Student: The target is a STAS/SEC14 domain-containing protein from Arthrobacter: MIRLTWQPGTIVEVEDAQDVLESSFLFVDSVPYAILIDLGGIFSISAAASYAFADDHRVLAAAMLGDTPVDRVLAAQSSRAIHSTRLFSSEPDAVAWLAGYLLGE

The starting design is a 91-residue minibinder: GPDYIISGKMESSDGPSPPVMSNWPDNKELKKKMAEFKKQMEEIAERYDALVEAGASEEEIEAVKAEFQALQRKANVVMAKLLEAIAAAAQ

Folding the sequences together gives this model.
């Protein structure tokens, strides 16, 4: 399980998401993984970037952590991403949900 | 930013950094513009929340999502141009 944080003011495009996913896969020694994405401090994340995290075949599950109206709209931008990505306001709840995917292997 | 594995242990302290625009310059116009766009995005997102809570139609919800996406694209273009102008002036 990986927790991803962004530098404050980051604009996340699809290319940035793809680069992070590749680096994260290498970081876990090229095995499938669960990822917790902290939305705190970013300026924006495009729907395509959010979808890339949720639809990457190396990712078992992606939990977004955020509790603002903006975070809810970001999570809702792609219906396909929503099927494999979920927004949480509570880090313990996000971790528990992600752990279910690791155990269900 | 620091990345870590909650369920696994990794020794590397030099894990991947987000390959994104970071370290916004300390510039008054830049900060003002960012705050204006953040406020506009928050206002649309609050309307999204209100529509969902009210059980609004799918059409109404998709319209407010599309409005948010359009503002986000505009903000990204404007902020990128402003950063380029600030960088050019600093040379």
């Amino acid at each position: 399980m990986i927790r991803l944080t962004w530098q404050p003011g980051t604009i996340v495009e699809v290319e940035d998401a793809q680069d992070v996913l590749e680096s994260s896969f290498l970081f876990v020694d090229s095995v499938p993984y669960a990822i917790l994405i902290d939305l705190g401090g970013i300026f924006s994340i495009s729907a395509a970037a959010s979808y890339a995290f949720a639809d990457d075949h190396r990712v078992l599950a992606a939990a977004m952590l955020g509790d603002t109206p903006v975070d809810r709209v970001l999570a809702a931008q792609s219906s396909r991403a929503i099927h494999s990505t979920r927004l949480f306001s509570s880090e313990p709840d996000a971790v528990a949900w992600l752990a279910g995917y690791l155990l269900g292997e | 930013g620091p990345d870590y594995i909650i369920s696994g242990k990794m020794e590397s302290s030099d894990g991947p950094s987000p390959p994104v625009m970071s370290n916004w310059p300390d510039n008054k116009e830049l900060k003002k513009k960012m705050a204006e766009f953040k406020k506009q995005m928050e206002e649309i997102a609050e309307r999204y929340d209100a529509l969902v809570e009210a059980g609004a139609s799918e059409e109404e919800i998709e319209a407010v999502k599309a409005e948010f996406q359009a503002l986000q694209r505009k903000a990204n273009v404007v902020m990128a141009k402003l950063l380029e102008a600030i960088a050019a002036a600093a040379q």

Where do they meet?

Tutor: Binder loops lie near the target's first strand, around W6 and neighbouring Q7. Two binder helices cover the target's F43 loop and its helical patch from P69 to A76. All structures and outcomes here are computed, not measured. Residues are the binder's unless identified as the target's, and each candidate is compared with its parent, the best design so far.

Student: How does S12→I with E42→W rate: better, worse or equivalent?

Tutor: Better, by prediction, so this becomes the parent. E42 meets only target V70, whereas the broad tryptophan ring also covers target T68 and P69. Position 12 still just grazes target F27. The binder also shifts, and neither mutation can be credited alone.

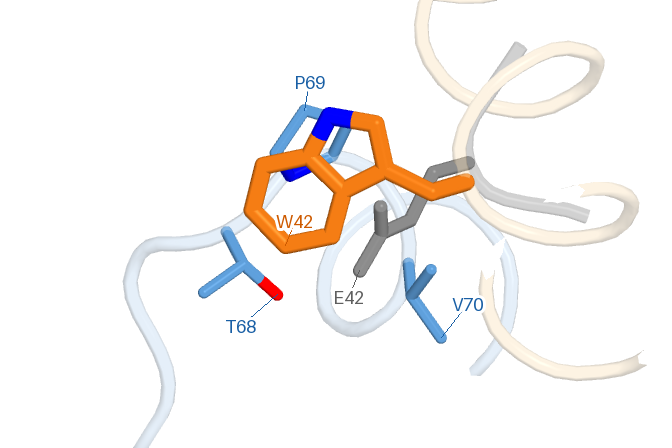
E42→W beside target T68, P69 and V70, with the old side chain gray, the new one orange and target residues blue. Each close-up shows one of several predicted models, with close polar atoms joined by dashes; a bond that most other predictions lack is treated as absent in the text.

Student: Is V20→L worse at binding than the parent?

Tutor: No, it is predicted to be better, and is kept. This loop residue moves from target Q7 and P8 to target T5, W6 and Q7. Leucine's extra length probably helps it reach the strand.

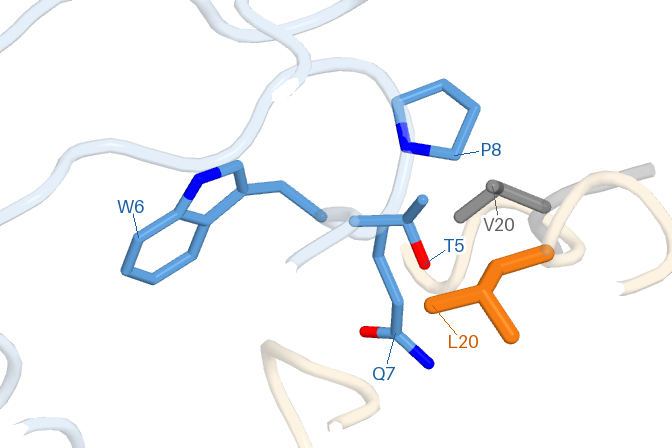
V20→L beside target T5, W6, Q7 and P8.

Student: Does M34→I with K38→M weaken or strengthen binding?

Tutor: It greatly weakens predicted binding, so the parent stays. In the first helix, both original residues rest against target F43. I34 still does, but M38 hardly reaches it. The ring may be less snugly enclosed, though either mutation could be responsible.

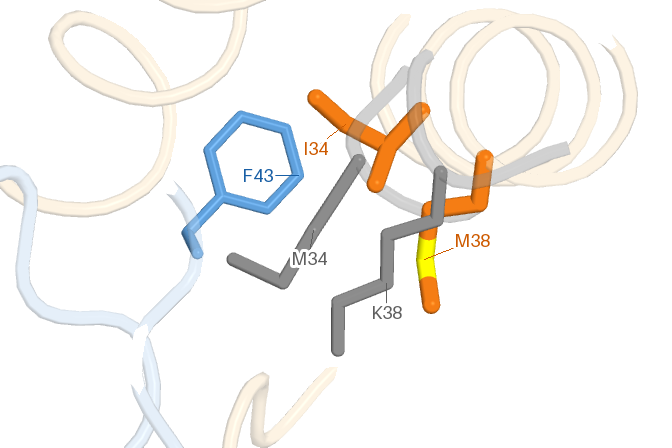
M34→I and K38→M beside target F43.

Student: Does E11→A hold the target more tightly?

Tutor: Seemingly yes, in the model, and it carries forward. This strand position keeps its backbone hydrogen bond to target T5, and S17 gains a hydrogen bond to the same residue. Shedding a charge with no apparent partner may help.

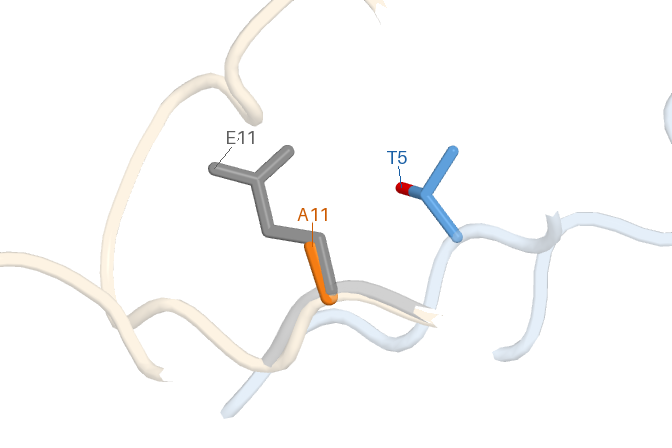
E11→A beside target T5.

Student: How would you rate Y48→Q with Q72→F?

Tutor: A far worse binder, by prediction, and discarded. In the parent's helices, Y48 lies against target R72 and V73, while Q72 hydrogen-bonds to target Q77 and the target's I45 backbone. Phenylalanine cannot form those bonds, but the candidate has no reliable placement, so its contacts are unknown.

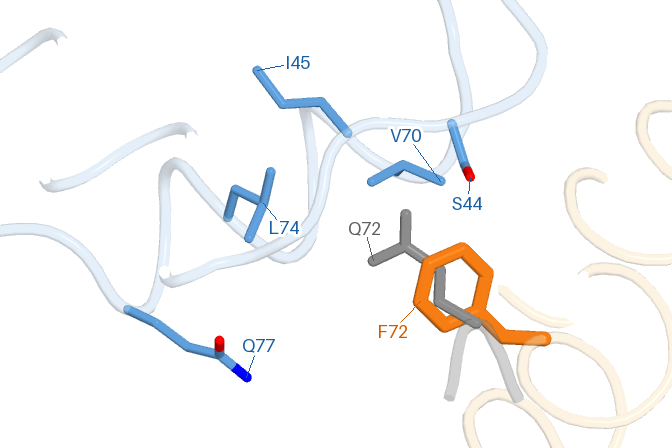
Q72→F with target S44, I45, V70, L74 and Q77.

Student: Is D14→P a poorer binder than the parent?

Tutor: Yes, it is predicted to be much poorer. Both residues touch target F27, but S17 and L20 lose target T5. Proline's rigid backbone may redirect the loop, and new contacts with target M1 apparently do not compensate.

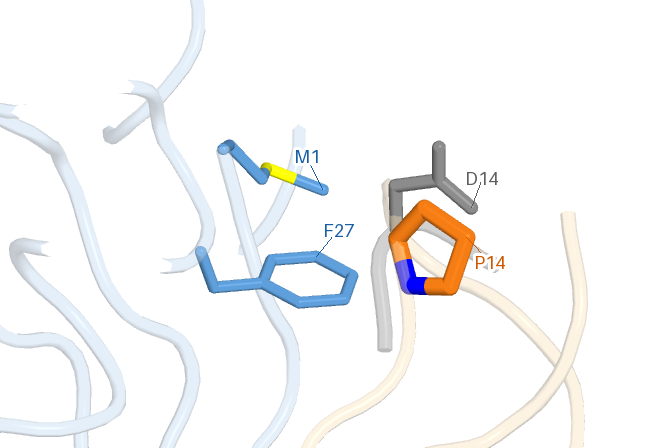
D14→P with target M1 and F27.

Student: Do S17→Y and F37→A together strengthen binding or weaken it?

Tutor: They weaken it sharply in the model. Tyrosine gives up the loop's hydrogen bond to target T5 and only brushes target R3. A37 still meets target F43, with much less surface to offer. Either loss could matter.

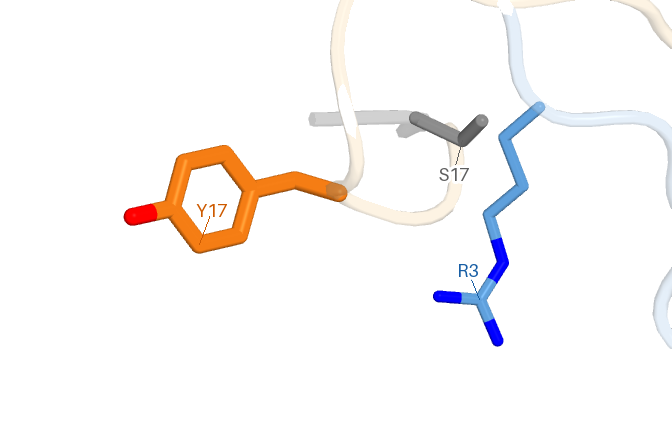
S17→Y near target R3, with the old binder laid onto the new pose.

Student: Does M41→I tighten the grip?

Tutor: Seemingly not; the predicted grip loosens greatly. This first-helix residue trades target F43 for target V70, and Q72 loses its bond to the target's I45 backbone. Flexible methionine probably reaches where branched isoleucine cannot.

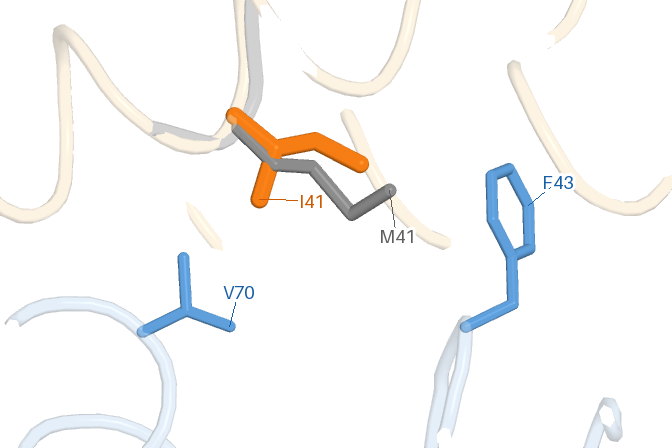
M41→I with target F43 and V70.

Student: Is I12→Q with W42→H better, worse or equivalent?

Tutor: Far worse, as modelled, and the binder shifts. In the parent, I12 nestles among target I2, S23, S24 and F27; polar glutamine finds no lasting partner. Histidine keeps target P69 but loses target T68 and V70. Both mutations plausibly sacrifice nonpolar packing.

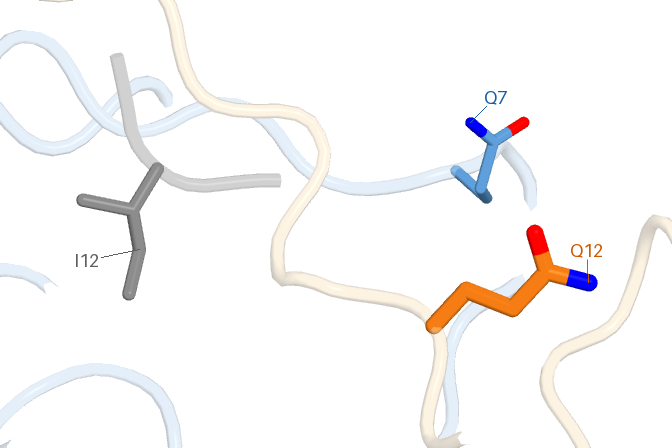
I12→Q with target Q7, the old binder overlaid on the new pose.

Student: Does F37→M bind less well than the parent?

Tutor: Yes, predicted binding is far worse. Methionine still touches target F43, while farther away K9 and S17 lose hydrogen bonds. An aromatic ring here may hold the interface in register, though the local contact alone doesn't explain the drop.

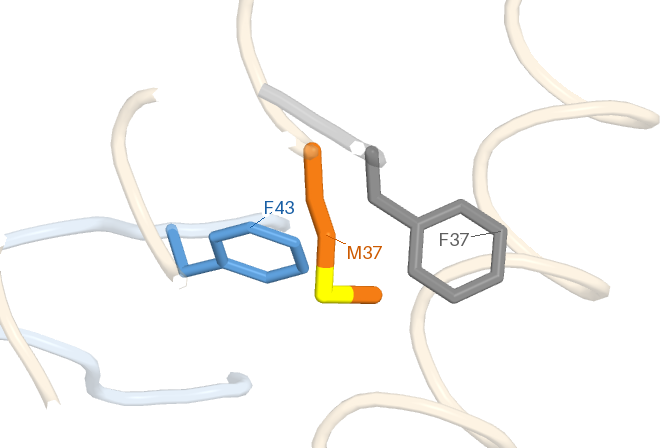
F37→M beside target F43.

Student: Does K9→M with D49→Q weaken or strengthen binding?

Tutor: It weakens predicted binding severely. The parent has salt bridges from loop residue K9 to target D16 and from helix residue D49 to target R72. Neutral replacements can form neither, a plausible cause, although this candidate's position on the target is uncertain.

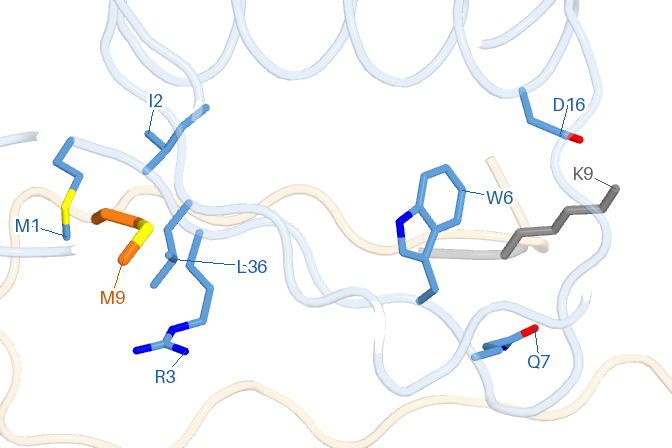
K9→M laid onto the parent's pose, with target residues including W6, Q7 and D16.

Student: Does A11→Q hold on more firmly?

Tutor: Seemingly not; the modelled grip is similar, so alanine stays. Glutamine keeps the backbone bond to target T5 and adds another hydrogen bond there, while S17 loses its own. The changes may cancel.

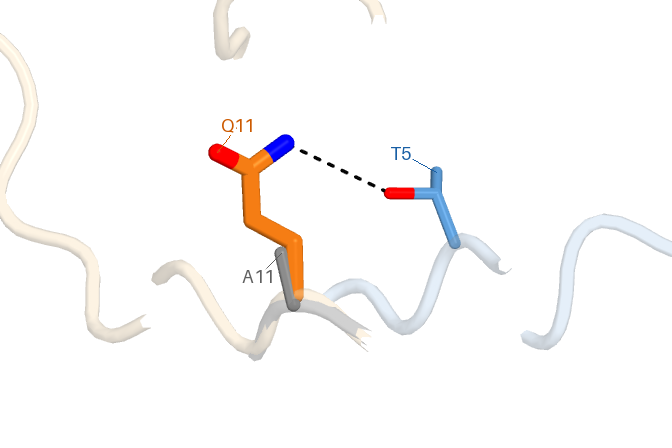
A11→Q beside target T5.

Student: What is the verdict on K9→V?

Tutor: A worse binder, by prediction. Lysine's salt bridge to target D16 and hydrogen bonds to target Q7 and I11 give way to a backbone bond with target M1. A long, positive side chain probably helps anchor this loop.

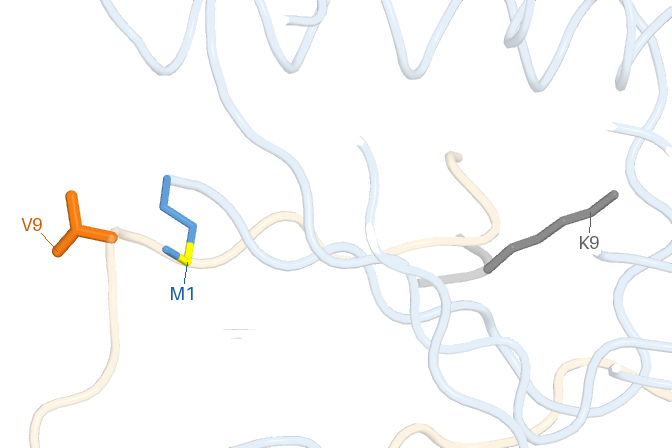
K9→V near target M1, with the old binder placed on the new pose.

Student: Is G8→T worse than the parent?

Tutor: No, their predicted binding is comparable, and glycine stays. This loop position loses its backbone bond to target Q7, now only skimming it, but K9 gains one to target T10, perhaps compensating.

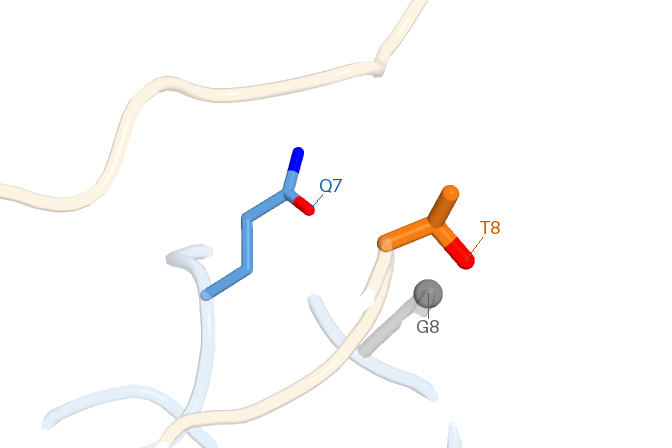
G8→T beside target Q7.

Student: Which way does A11→K with W42→D move binding?

Tutor: Toward much weaker, in the prediction. K11 retains the backbone bond to target T5, but aspartate leaves target T68 and P69 and scarcely meets target V70. A small, charged group probably suits that largely nonpolar patch poorly, though lysine may contribute too.

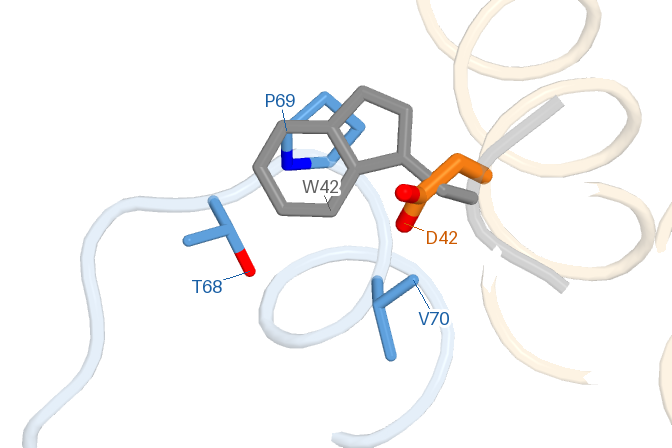
W42→D with target T68, P69 and V70.

Student: Does Q69→L give a tighter hold?

Tutor: Seemingly not; the expected hold is similar, so glutamine remains. This second-helix position swaps a glancing touch on target Q77 for contact with target A47, apparently an even exchange.

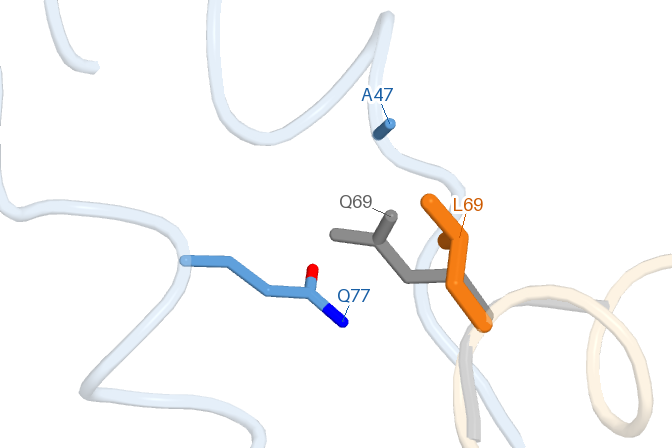
Q69→L with target A47 and Q77.

Student: How does M10→Y with R73→D compare?

Tutor: It is a better predicted binder and becomes the parent. On the strand, tyrosine keeps methionine's contacts with target L4, W6 and V20 and adds hydrogen bonds to target D19 and S23. A ring tipped with a hydroxyl seems suited to this mixed surface. In the second helix, R73 has no stable target partner and D73 just grazes target A47. Tyrosine looks the likelier contributor, but no candidate separates them.

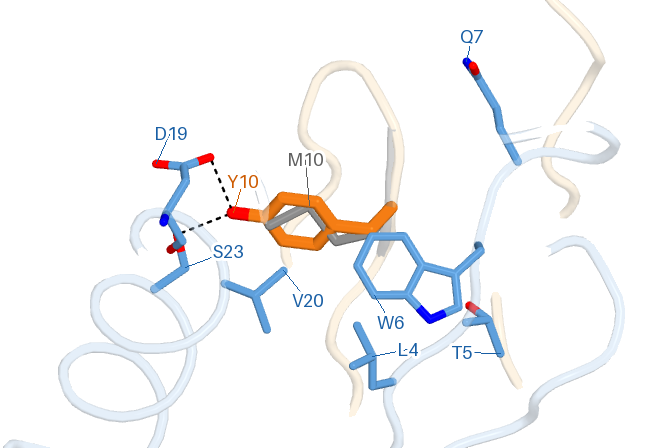
M10→Y among target residues including L4, W6, D19, V20 and S23.

Student: Is A11→T with K65→Y worse than this parent?

Tutor: Yes, far worse by prediction. T11 keeps the backbone bond to target T5. In the second helix, K65 hydrogen-bonds to the target's A76 backbone, whereas tyrosine lies against target V73 and Q77. G8 and N23 also lose bonds to target Q7. Those lost bonds may matter, but the two mutations' shares are unclear.

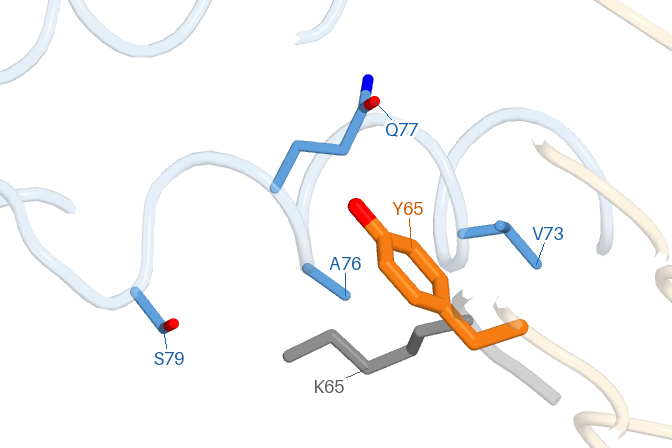
K65→Y with target V73, A76, Q77 and S79.

Student: Which design ranks highest overall?

Tutor: The one carrying M10→Y, E11→A, S12→I, V20→L, E42→W and R73→D. It is predicted to bind far better than the start, with a confidently modelled interface: GPDYIISGKYAISDGPSPPLMSNWPDNKELKKKMAEFKKQMWEIAERYDALVEAGASEEEIEAVKAEFQALQDKANVVMAKLLEAIAAAAQ

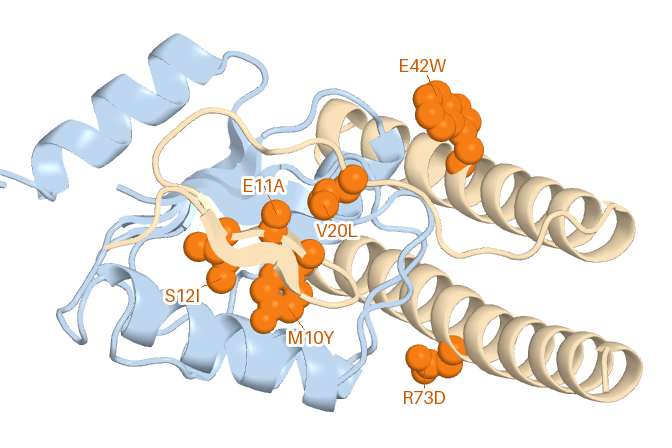
The final complex, with the target pale blue, the binder pale orange and side chains that differ from the start as orange spheres.

Student: What does this target want from a binder?

Tutor: Along the target's first strand, the predictions favor backbone pairing, with neutral alanine or glutamine at 11, leucine at 20 and lysine at 9 reaching target D16. Around target F43, they favor aromatic F37 and flexible M41. Paired mutations suggest, less directly, tyrosine at 10, a nonpolar residue at 12, a broad ring at 42, and keeping the polar links from D49, K65 and Q72. Positions 8 and 69 tolerate the alternatives tried.

The predictions disfavor proline at 14, valine at 9, isoleucine at 41, losing the ring at 37, and combinations that put smaller or more polar side chains against the target's nonpolar patches.